Target, a bacterial 2-dehydro-3-deoxy-phosphogluconate aldolase: MGKVRVVPVLTIEDAESAPNLVSALVAGGLRVVEVTLRTPAALQAIQRAANEVADAVVGAGSVTSSSAVGIAIDAGAQFIVSPGLDEGVITACLDRGVAVIPGIATASELLHAIALGVDVVKLFPAEVVGGPAMISALSAVWPDVRFMPTGGISATNARNYFTLPQVLAVGGSWMVSSSAVGTGDWASITASAVTALELTRELP

Starting binder, a nanobody (VHH): QLQLVESGGGLVQAGGSLRLSCTASGSTYYMGWFRQGPGKEREFVAVISRFIGSTYYVDSVKGRFTISRDNAKNTLYLQMNSLKSEDTAVYYCAATDTFFRLIDYWGKGTRVTVSS

Predicted complex (target, then binder):
């Protein structure tokens, strides 16, 4: 699998659109996607995308309990993202052999995530808690930990994260226009995915 | 394609020890062990992370089994002590080359038989 640097975070209102949306993102080079559990359509959207888009890696986001882990995995989620740190979520994922990226916002949460067996974490909500400066501060103490910052990231600030060697990828939704999804403009979604990837290639 | 080759299985008396090895054909993120006992579904045993080497074990093996890895050799180990008859299984190495998956590639397995 090629190096993954941008992970679209999708809030899907209509499960029927999920395969086309995810296919459009894959066509633009963004093959790893996170579907949040914040809508009634989310589980069906995960199932449709995971079953119908063979080149995609489809994860579930906004997973906040161990029972939600089971439900998401049964729907077809290939990895789990939580907005915060919960031992039940982490252990449920590891017991099922499924990757988990827990959200952290503090040094204590990071320490707990490490103790529970993960070394790749989501900084969330990244822009609210200090963004690149927070990652630099945590990395000075834990140089081996890796980050996927998410929250408030856009085309205008994503490059600030890519300059940090501990950042493996960023999560965000700036490449997914709700109006393009609503009108079925998949070519526009693909173009936006290509543009998002360009941000990873122009590092000084 | 990442290839995984296990070794070290065999016949051992209860209370004995065995050390399993698994060599990967390339760099990995997560590596782990699963096992399948007679008439049972495959179950998780242990996993180890790449960067800091954090470990997680199923409760039934805690204190008896130790997972470790040597990233320079792309090799995973499972030290199994105080073996019990219920540890009898085919043990599978699992690994991935991305941090978005724990399990992407499987070995063929190595058989461990614990006799009483």
């Amino acid at each position: 699998m090629g190096k993954v640097r941008v992970v679209p975070v999708l809030t899907i209102e209509d499960a029927e659109s999920a395969p086309n949306l995810v296919s459009a993102l894959v066509a633009g080079g963004l093959r790893v996607v996170e579907v949040t559990l914040r809508t009634p359509a989310a589980l069906q959207a995960i199932q449709r995308a995971a079953n119908e888009v063979a080149d995609a890696v489809v994860g579930a986001g906004s997973v906040t309990s161990s029972s939600a882990v089971g439900i998401a995995i049964d729907a077809g989620a290939q990895f789990i993202v939580s907005p915060g740190l919960d031992e039940g979520v982490i252990t449920a994922c590891l017991d099922r052999g499924v990757a988990v990226i827990p959200g952290i916002a503090t040094a204590s949460e990071l320490l707990h995530a490490i103790a529970l067996g993960v070394d790749v974490v989501k900084l969330f909500p990244a822009e609210v808690v200090g963004g690149p400066a927070m990652i630099s501060a945590l990395s000075a103490v834990w140089p081996d930990v890796r980050f996927m910052p998410t929250g408030g990231i856009s085309a205008t600030n994503a490059r600030n994260y890519f300059t940090l060697p501990q950042v493996l990828a960023v999560g965000g939704s700036w490449m997914v226009s709700s109006s393009a999804v609503g009108t079925g403009d998949w070519a526009s979604i693909t173009a936006s995915a290509v543009t998002a990837l360009e941000l990873t290639r122009e590092l000084p | 394609q990442l290839q995984l080759v296990e070794s070290g299985g065999g016949l051992v008396q209860a209370g004995g020890s065995l050390r399993l090895s698994c060599t990967a054909s390339g760099s990995t993120y997560y590596m782990g062990w699963f096992r399948q006992g007679p008439g049972k579904e495959r179950e998780f045993v242990a996993v180890i992370s790449r960067f800091i080497g954090s470990t997680y074990y199923v409760d039934s093996v805690k204190g008896r089994f130790t997972i470790s890895r040597d990233n320079a050799k792309n090799t995973l180990y499972l030290q199994m002590n105080s073996l019990k008859s219920e540890d009898t299984a085919v043990y599978y190495c699992a690994a991935t080359d991305t941090f978005f998956r724990l399990i992407d590639y499987w070995g063929k397995g190595t058989r461990v038989t614990v006799s009483s």

The site combined a hydrophobic patch on the target (Val4, Val7, Val32, Phe79, Ile101, Met148), the loops around its Gly97 and Asp119, and the helix bearing its Thr91 and Leu94. At the start, binder Phe100 occupied the patch, binder Ser49, Phe51 and Ile52 gathered around target Asp119, and binder Tyr56 lay against the helix. Numbering is sequential along each chain and follows no antibody scheme. All structures and effects came from computational prediction, and none was confirmed by experiment.

Round 1, p.Arg50Lys/p.Leu102Arg, scored far above the starting design and became the parent. Binder Leu102 had rested on target Leu94, Gly97, Val98 and Ala99. Arginine kept the Val98 contact and hydrogen-bonded to the backbone of target Ile73 and Ala77, while its own main chain paired with that of target Gln78. Binder Lys50 made a backbone hydrogen bond to target Asp119, which Arg50 had only grazed. Elsewhere, binder Ile103 gained a backbone bond with target Gly97, and binder Tyr30 and Val47 gained packing. Arginine's long reach and hydrogen-bond donors probably suited the exposed target carbonyls, though the two mutations were not separated.

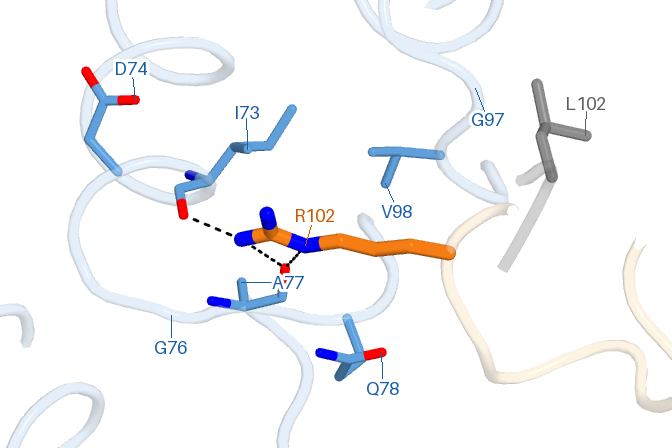
Binder p.Leu102Arg near target Ile73, Ala77 and Gln78, with the old binder laid onto the new pose, the old side chain gray, the new one orange and target residues blue. The close-ups each come from a single predicted structure, whose polar contacts are dashed; only those that persist from model to model count as bonds in the text.

Round 2, p.Gly53Met/p.Arg102Met, came out far behind in the prediction and was dropped. Binder Met102 settled where leucine had been, on target Leu94 and Gly97 to Ala99, and all of arginine's hydrogen bonds disappeared. Binder position 53 hardly reached target Asp119 with either residue. Methionine is long and flexible but has no side-chain donor, which suggested that length alone could not replace arginine.

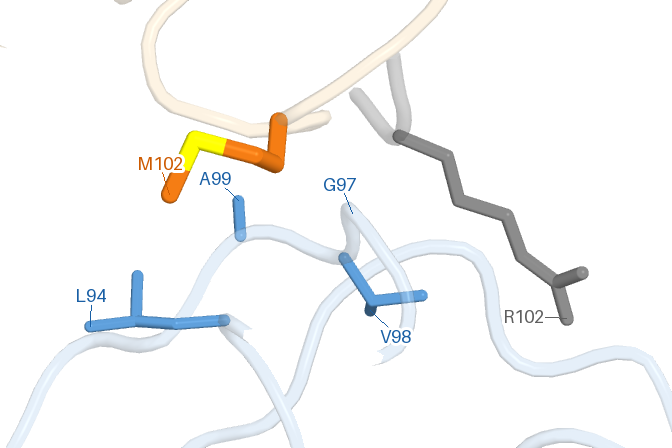
Binder p.Arg102Met beside target Leu94, Gly97, Val98 and Ala99, with the old binder laid onto the new pose.

In round 3, p.Ser54Arg/p.Tyr56Leu was strongly disfavored by the calculation, and the parent stayed. Binder Ser54 had fitted against target Ile114 and Gly117, and binder Tyr56 had covered target Thr91, Leu94 and Leu116. The variant could not be placed reliably, so its contacts were unknown. Crowding by arginine and loss of the broad aromatic face were both possible causes.

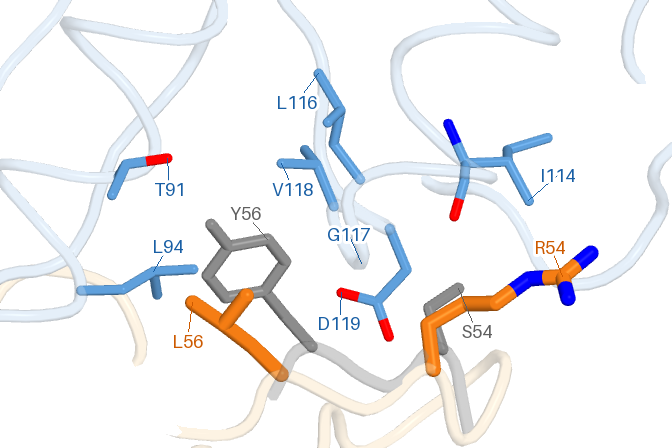
Binder p.Ser54Arg/p.Tyr56Leu with target Thr91, Leu94, Ile114, Leu116 and Gly117.

Round 4, p.Thr98Pro/p.Phe100Tyr/p.Arg101Asn, was predicted to be highly deleterious and was discarded. In the parent, binder Thr98 and Arg101 only skimmed the target, whereas binder Phe100 touched all six residues of the hydrophobic patch. No trustworthy pose emerged for the variant. Burying a tyrosine hydroxyl among nonpolar side chains may have been costly, but proline or asparagine could also have reshaped the binder loop.

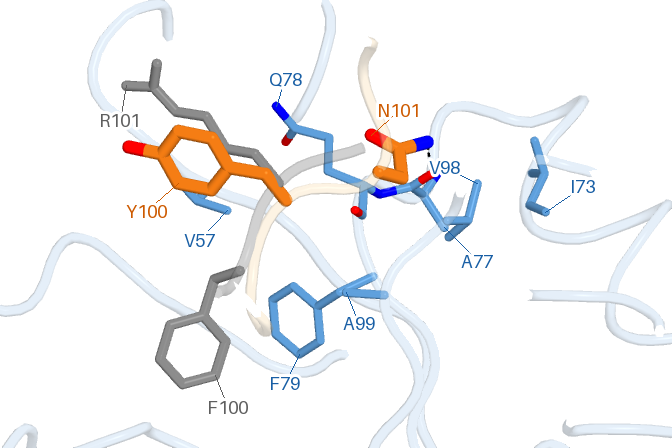
Binder p.Phe100Tyr/p.Arg101Asn with target Val57, Gln78, Phe79 and Ala99.

With p.Ile52Ala/p.Phe99Ile in round 5, the modelled interaction got stronger, and both mutations were carried forward. Binder Ala52 gave up isoleucine's contacts with target Ile114 and Val145 but kept the backbone hydrogen bond to target Asp119 and the packing on Asp119 and Asp144. Binder Ile99 retained target Val120 and lost target Ile101. Binder Tyr29 and Ser54 picked up target Val120 and Val118, respectively. Smaller side chains may have let their neighbors settle closer, although neither mutation could be credited alone.

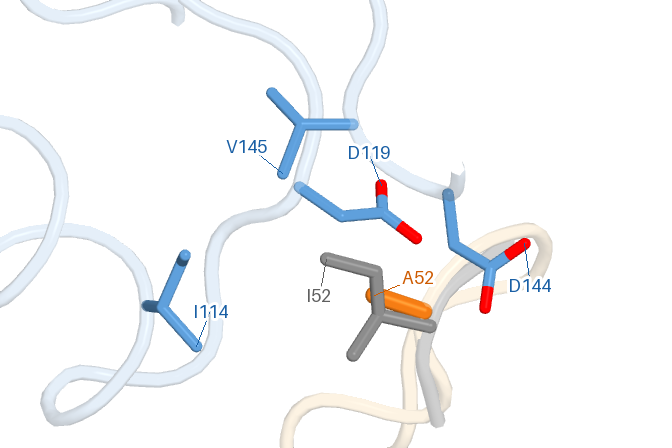
Binder p.Ile52Ala among target Ile114, Asp119, Asp144 and Val145.

Round 6, p.Tyr30Gln/p.Ser49Gln/p.Phe51Tyr, came out ahead in the prediction and became the parent. Binder Ser49 had hydrogen-bonded to target Asp119; the longer glutamine bonded instead to the backbone of target Gly117 and lay along Val118 and Asp119. Binder Tyr51 reproduced phenylalanine's backbone bond to target Asp119 and its packing on target Asp119, Val120, Arg146 and Leu168. Binder Gln30 lost tyrosine's contact with target Ala99 and made little of its own. The new bond from Gln49 was a plausible contributor, but it was not tested in isolation.

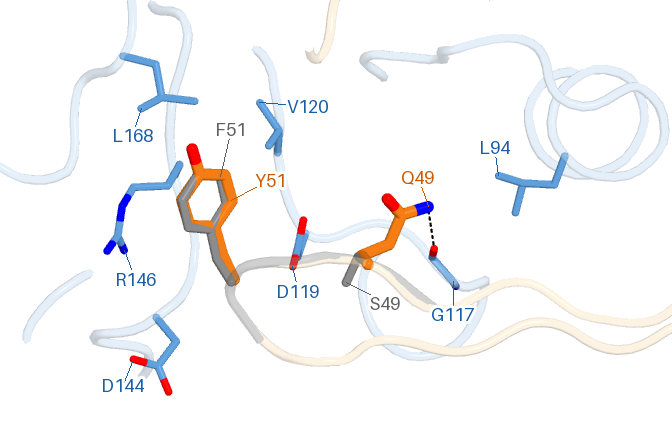
Binder p.Ser49Gln/p.Phe51Tyr with target Gly117, Asp119, Val120, Arg146 and Leu168.

Round 7, p.Ala52Gly/p.Arg101Pro, scored far below the parent and was not kept. Binder Ala52 had sat against target Asp119 and Asp144, and binder Arg101 had leaned on target Val57, close to the like charge of target Arg31. The variant's placement was too uncertain to interpret. Any relief of repulsion was presumably outweighed, perhaps because glycine loosened one binding loop or proline distorted the other.

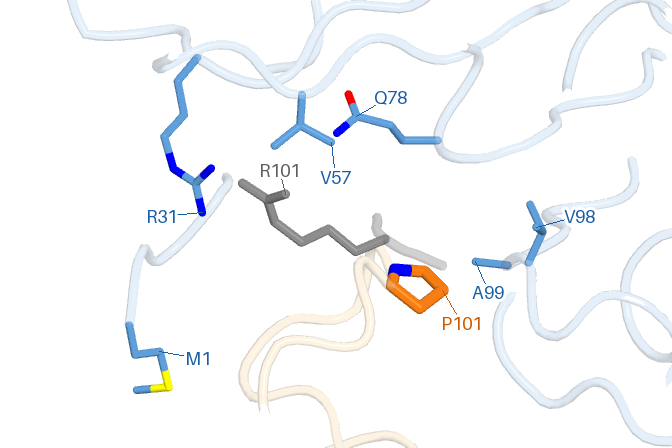
Binder p.Arg101Pro near target Arg31, Val57 and Gln78.

In round 8, the calculation disfavored p.Ser54His/p.Phe100Val, leaving the parent unchanged. Binder Val100 reached only target Val32 and Phe79, losing the other four residues of the patch. Binder His54 preserved serine's hydrogen bond to the backbone of target Val118 and added packing on target Ile114 and Asp119. Those additions apparently did not make up for an underfilled hydrophobic patch.

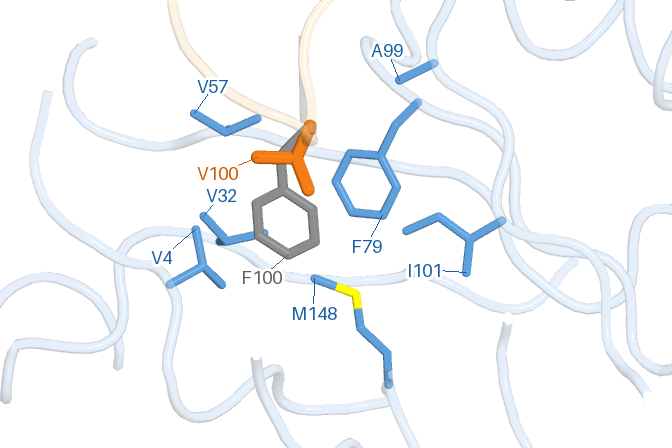
Binder p.Phe100Val with target Val4, Val32, Phe79, Ile101 and Met148.

Round 9, p.Tyr51Asn/p.Arg102Ala, weakened the modelled interaction and was set aside. Both binder positions kept their main-chain hydrogen bonds, to target Asp119 and Gln78 respectively. However, binder Asn51 packed only against target Arg146, and binder Ala102 could not bond to target Ile73 or Ala77. The side chains thus seemed to supply something that backbone pairing alone did not.

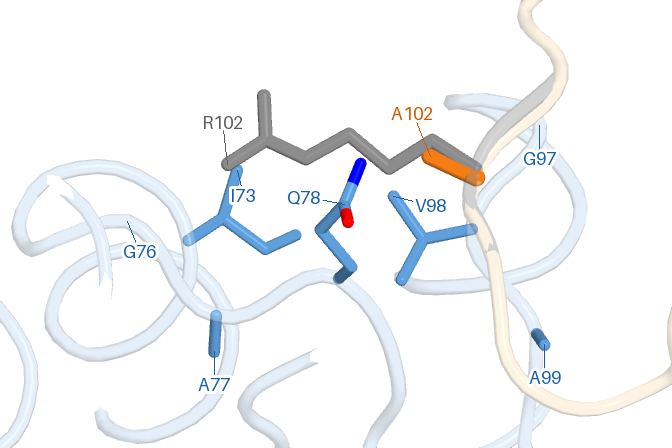
Binder p.Arg102Ala with target Ile73, Ala77, Gln78 and Val98.

Round 10, p.Tyr51Arg/p.Ile103Arg, was predicted to be strongly deleterious, so the parent stood. The model found no dependable arrangement for this complex. In the parent, binder Tyr51 lay against target Arg146 and nonpolar neighbors, where another positive charge would probably be unwelcome. Binder Ile103 had packed and backbone-bonded with target Gly97, and that pairing may also have been disturbed.

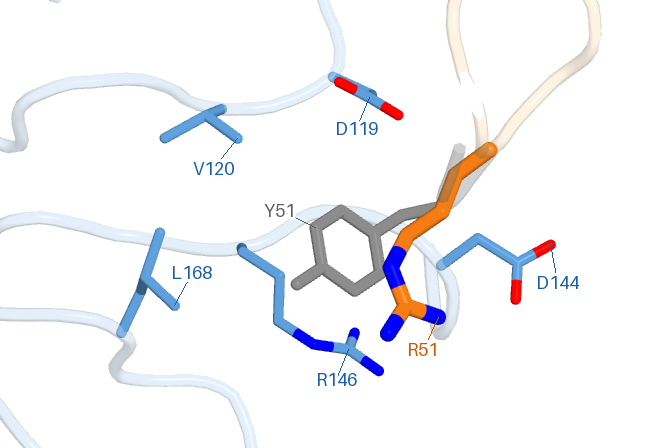
Binder p.Tyr51Arg near target Asp119, Val120, Arg146 and Leu168.

In round 11, p.Tyr51Lys/p.Ser54Gln/p.Arg102Leu came out far behind in the prediction and was dropped. With no reliable pose, only the parent's contacts offered clues. Lysine replaced the binder's ring beside target Arg146, glutamine enlarged the residue bonded to target Val118, and leucine removed the donors that reached target Ile73 and Ala77. Any of these could have contributed.

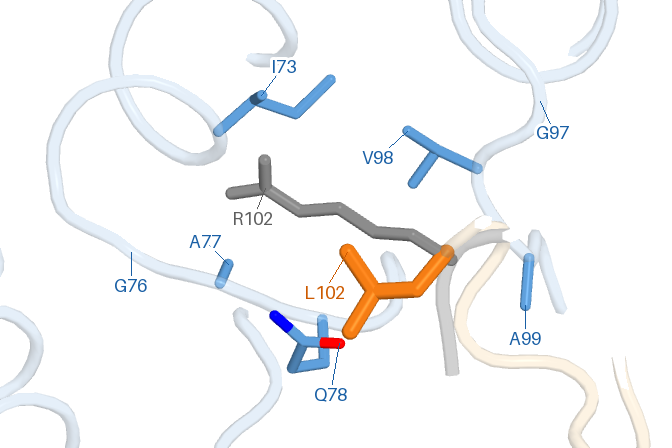
Binder p.Arg102Leu with target Ile73, Ala77 and Gln78, the variant laid onto the parent's pose.

Round 12, p.Thr55Phe/p.Arg102Val, scored below the parent and was not adopted. Binder position 55 remained at the fringe of target Ala115 to Gly117, so the added ring found no real packing. Binder Val102 held the backbone bond with target Gln78 and the packing on Gln78 and Val98, but lost the bonds to target Ile73 and Ala77. Binder Arg101 also left target Val57. The missing arginine bonds again offered the simplest explanation.

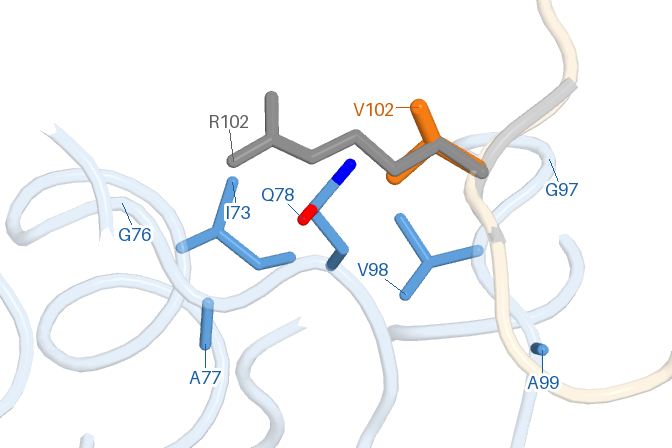
Binder p.Arg102Val with target Ile73, Ala77, Gln78 and Val98.

Round 13, p.Lys50Tyr/p.Tyr51Phe, was predicted to be neutral, and the parent was retained. Binder Lys50 by now only brushed target Asp119, and tyrosine did the same. Binder Phe51 made the same contacts as Tyr51. This suggested that the ring at 51 mattered more than its hydroxyl, and that the side chain at 50 contributed little.

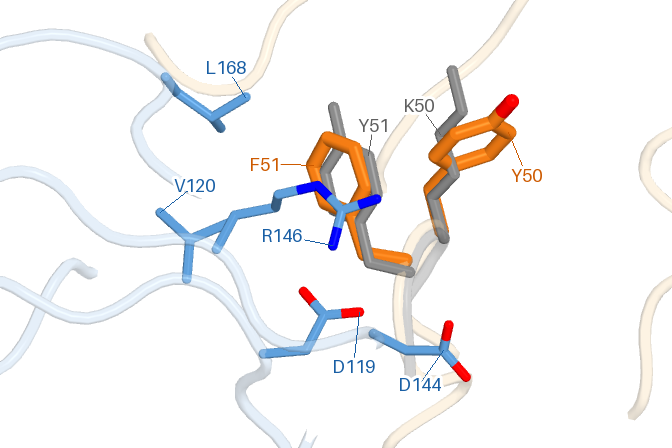
Binder p.Lys50Tyr/p.Tyr51Phe with target Asp119, Val120, Arg146 and Leu168.

In round 14, p.Tyr51Phe/p.Tyr56Trp scored about level with the parent and did not replace it. Binder Phe51 again preserved the existing contacts. Binder Trp56 stayed on target Thr91 and Leu94, exchanging tyrosine's hydrogen bond to target Asp95 for packing on target Leu116. The helix surface appeared to accept either large aromatic residue.

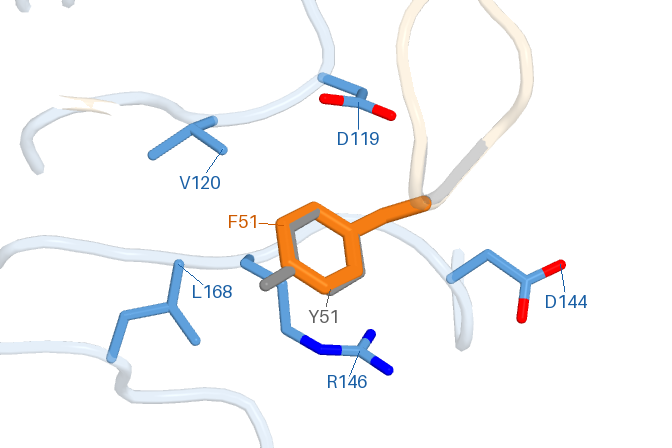
Binder p.Tyr51Phe among target Asp119, Val120, Asp144, Arg146 and Leu168.

With p.Ser54Asn/p.Arg102Leu in round 15, the modelled interaction got much weaker, and the parent stayed. Binder Asn54 matched serine's contacts with target Gly117 and Val118. Binder Leu102 kept target Gln78 and Val98 but lacked the bonds to target Ile73 and Ala77. Binder Phe44 and Gln49 lost packing on target Leu94 and Val118, respectively, while binder Thr98 gained target Met1. The direction agreed with the other Arg102 replacements, though the contacts did not fully explain the size of the drop.

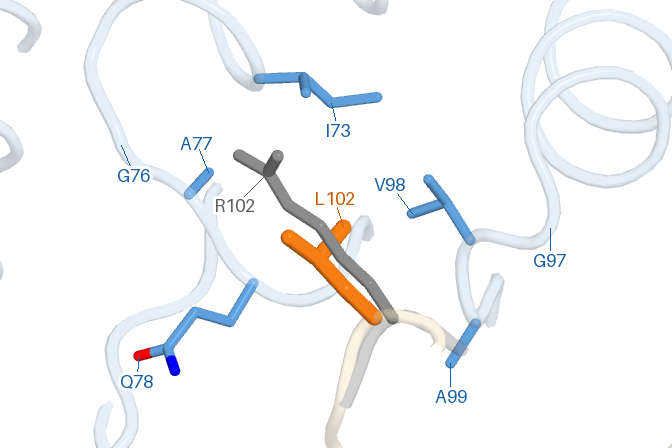
Binder p.Arg102Leu beside target Ile73, Ala77, Gln78 and Val98.

The best design overall was the one from round 6: QLQLVESGGGLVQAGGSLRLSCTASGSTYQMGWFRQGPGKEREFVAVIQKYAGSTYYVDSVKGRFTISRDNAKNTLYLQMNSLKSEDTAVYYCAATDTIFRRIDYWGKGTRVTVSS

It carried p.Tyr30Gln/p.Ser49Gln/p.Arg50Lys/p.Phe51Tyr/p.Ile52Ala/p.Phe99Ile/p.Leu102Arg, scored far above the start and had a confidently predicted interface.

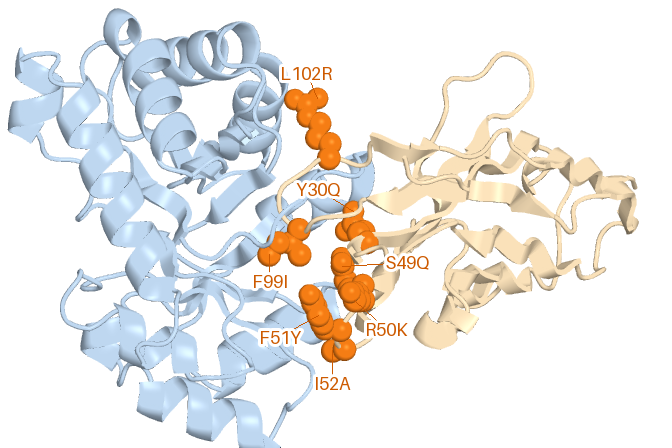
The whole final complex, with the target pale blue, the binder pale orange and the side chains that differ from the start as orange spheres.

The predictions favored a binder that filled the target's hydrophobic patch and hydrogen-bonded to the exposed backbone nearby, although each positional preference was inferred from combined mutations. Binder position 100 was best served by phenylalanine, large and nonpolar, and position 102 by arginine, which reached the backbone of target Ile73 and Ala77. Aromatic rings suited binder position 51 (tyrosine or phenylalanine, against target Val120, Arg146 and Leu168) and position 56 (tyrosine or tryptophan, against target Thr91 and Leu94). Along target Gly117 to Asp119, the favored binder combined hydrogen-bonding Gln49 and Ser54 with a small Ala52, while its Ile99 met target Val120 and its Ile103 paired with target Gly97. The calculation disfavored combinations that replaced binder Arg102 with a nonpolar residue, shrank or hydroxylated Phe100, removed the ring at 51 or 56, put positive charge at 51, 54 or 103, or introduced glycine at 52 or proline at 98 or 101.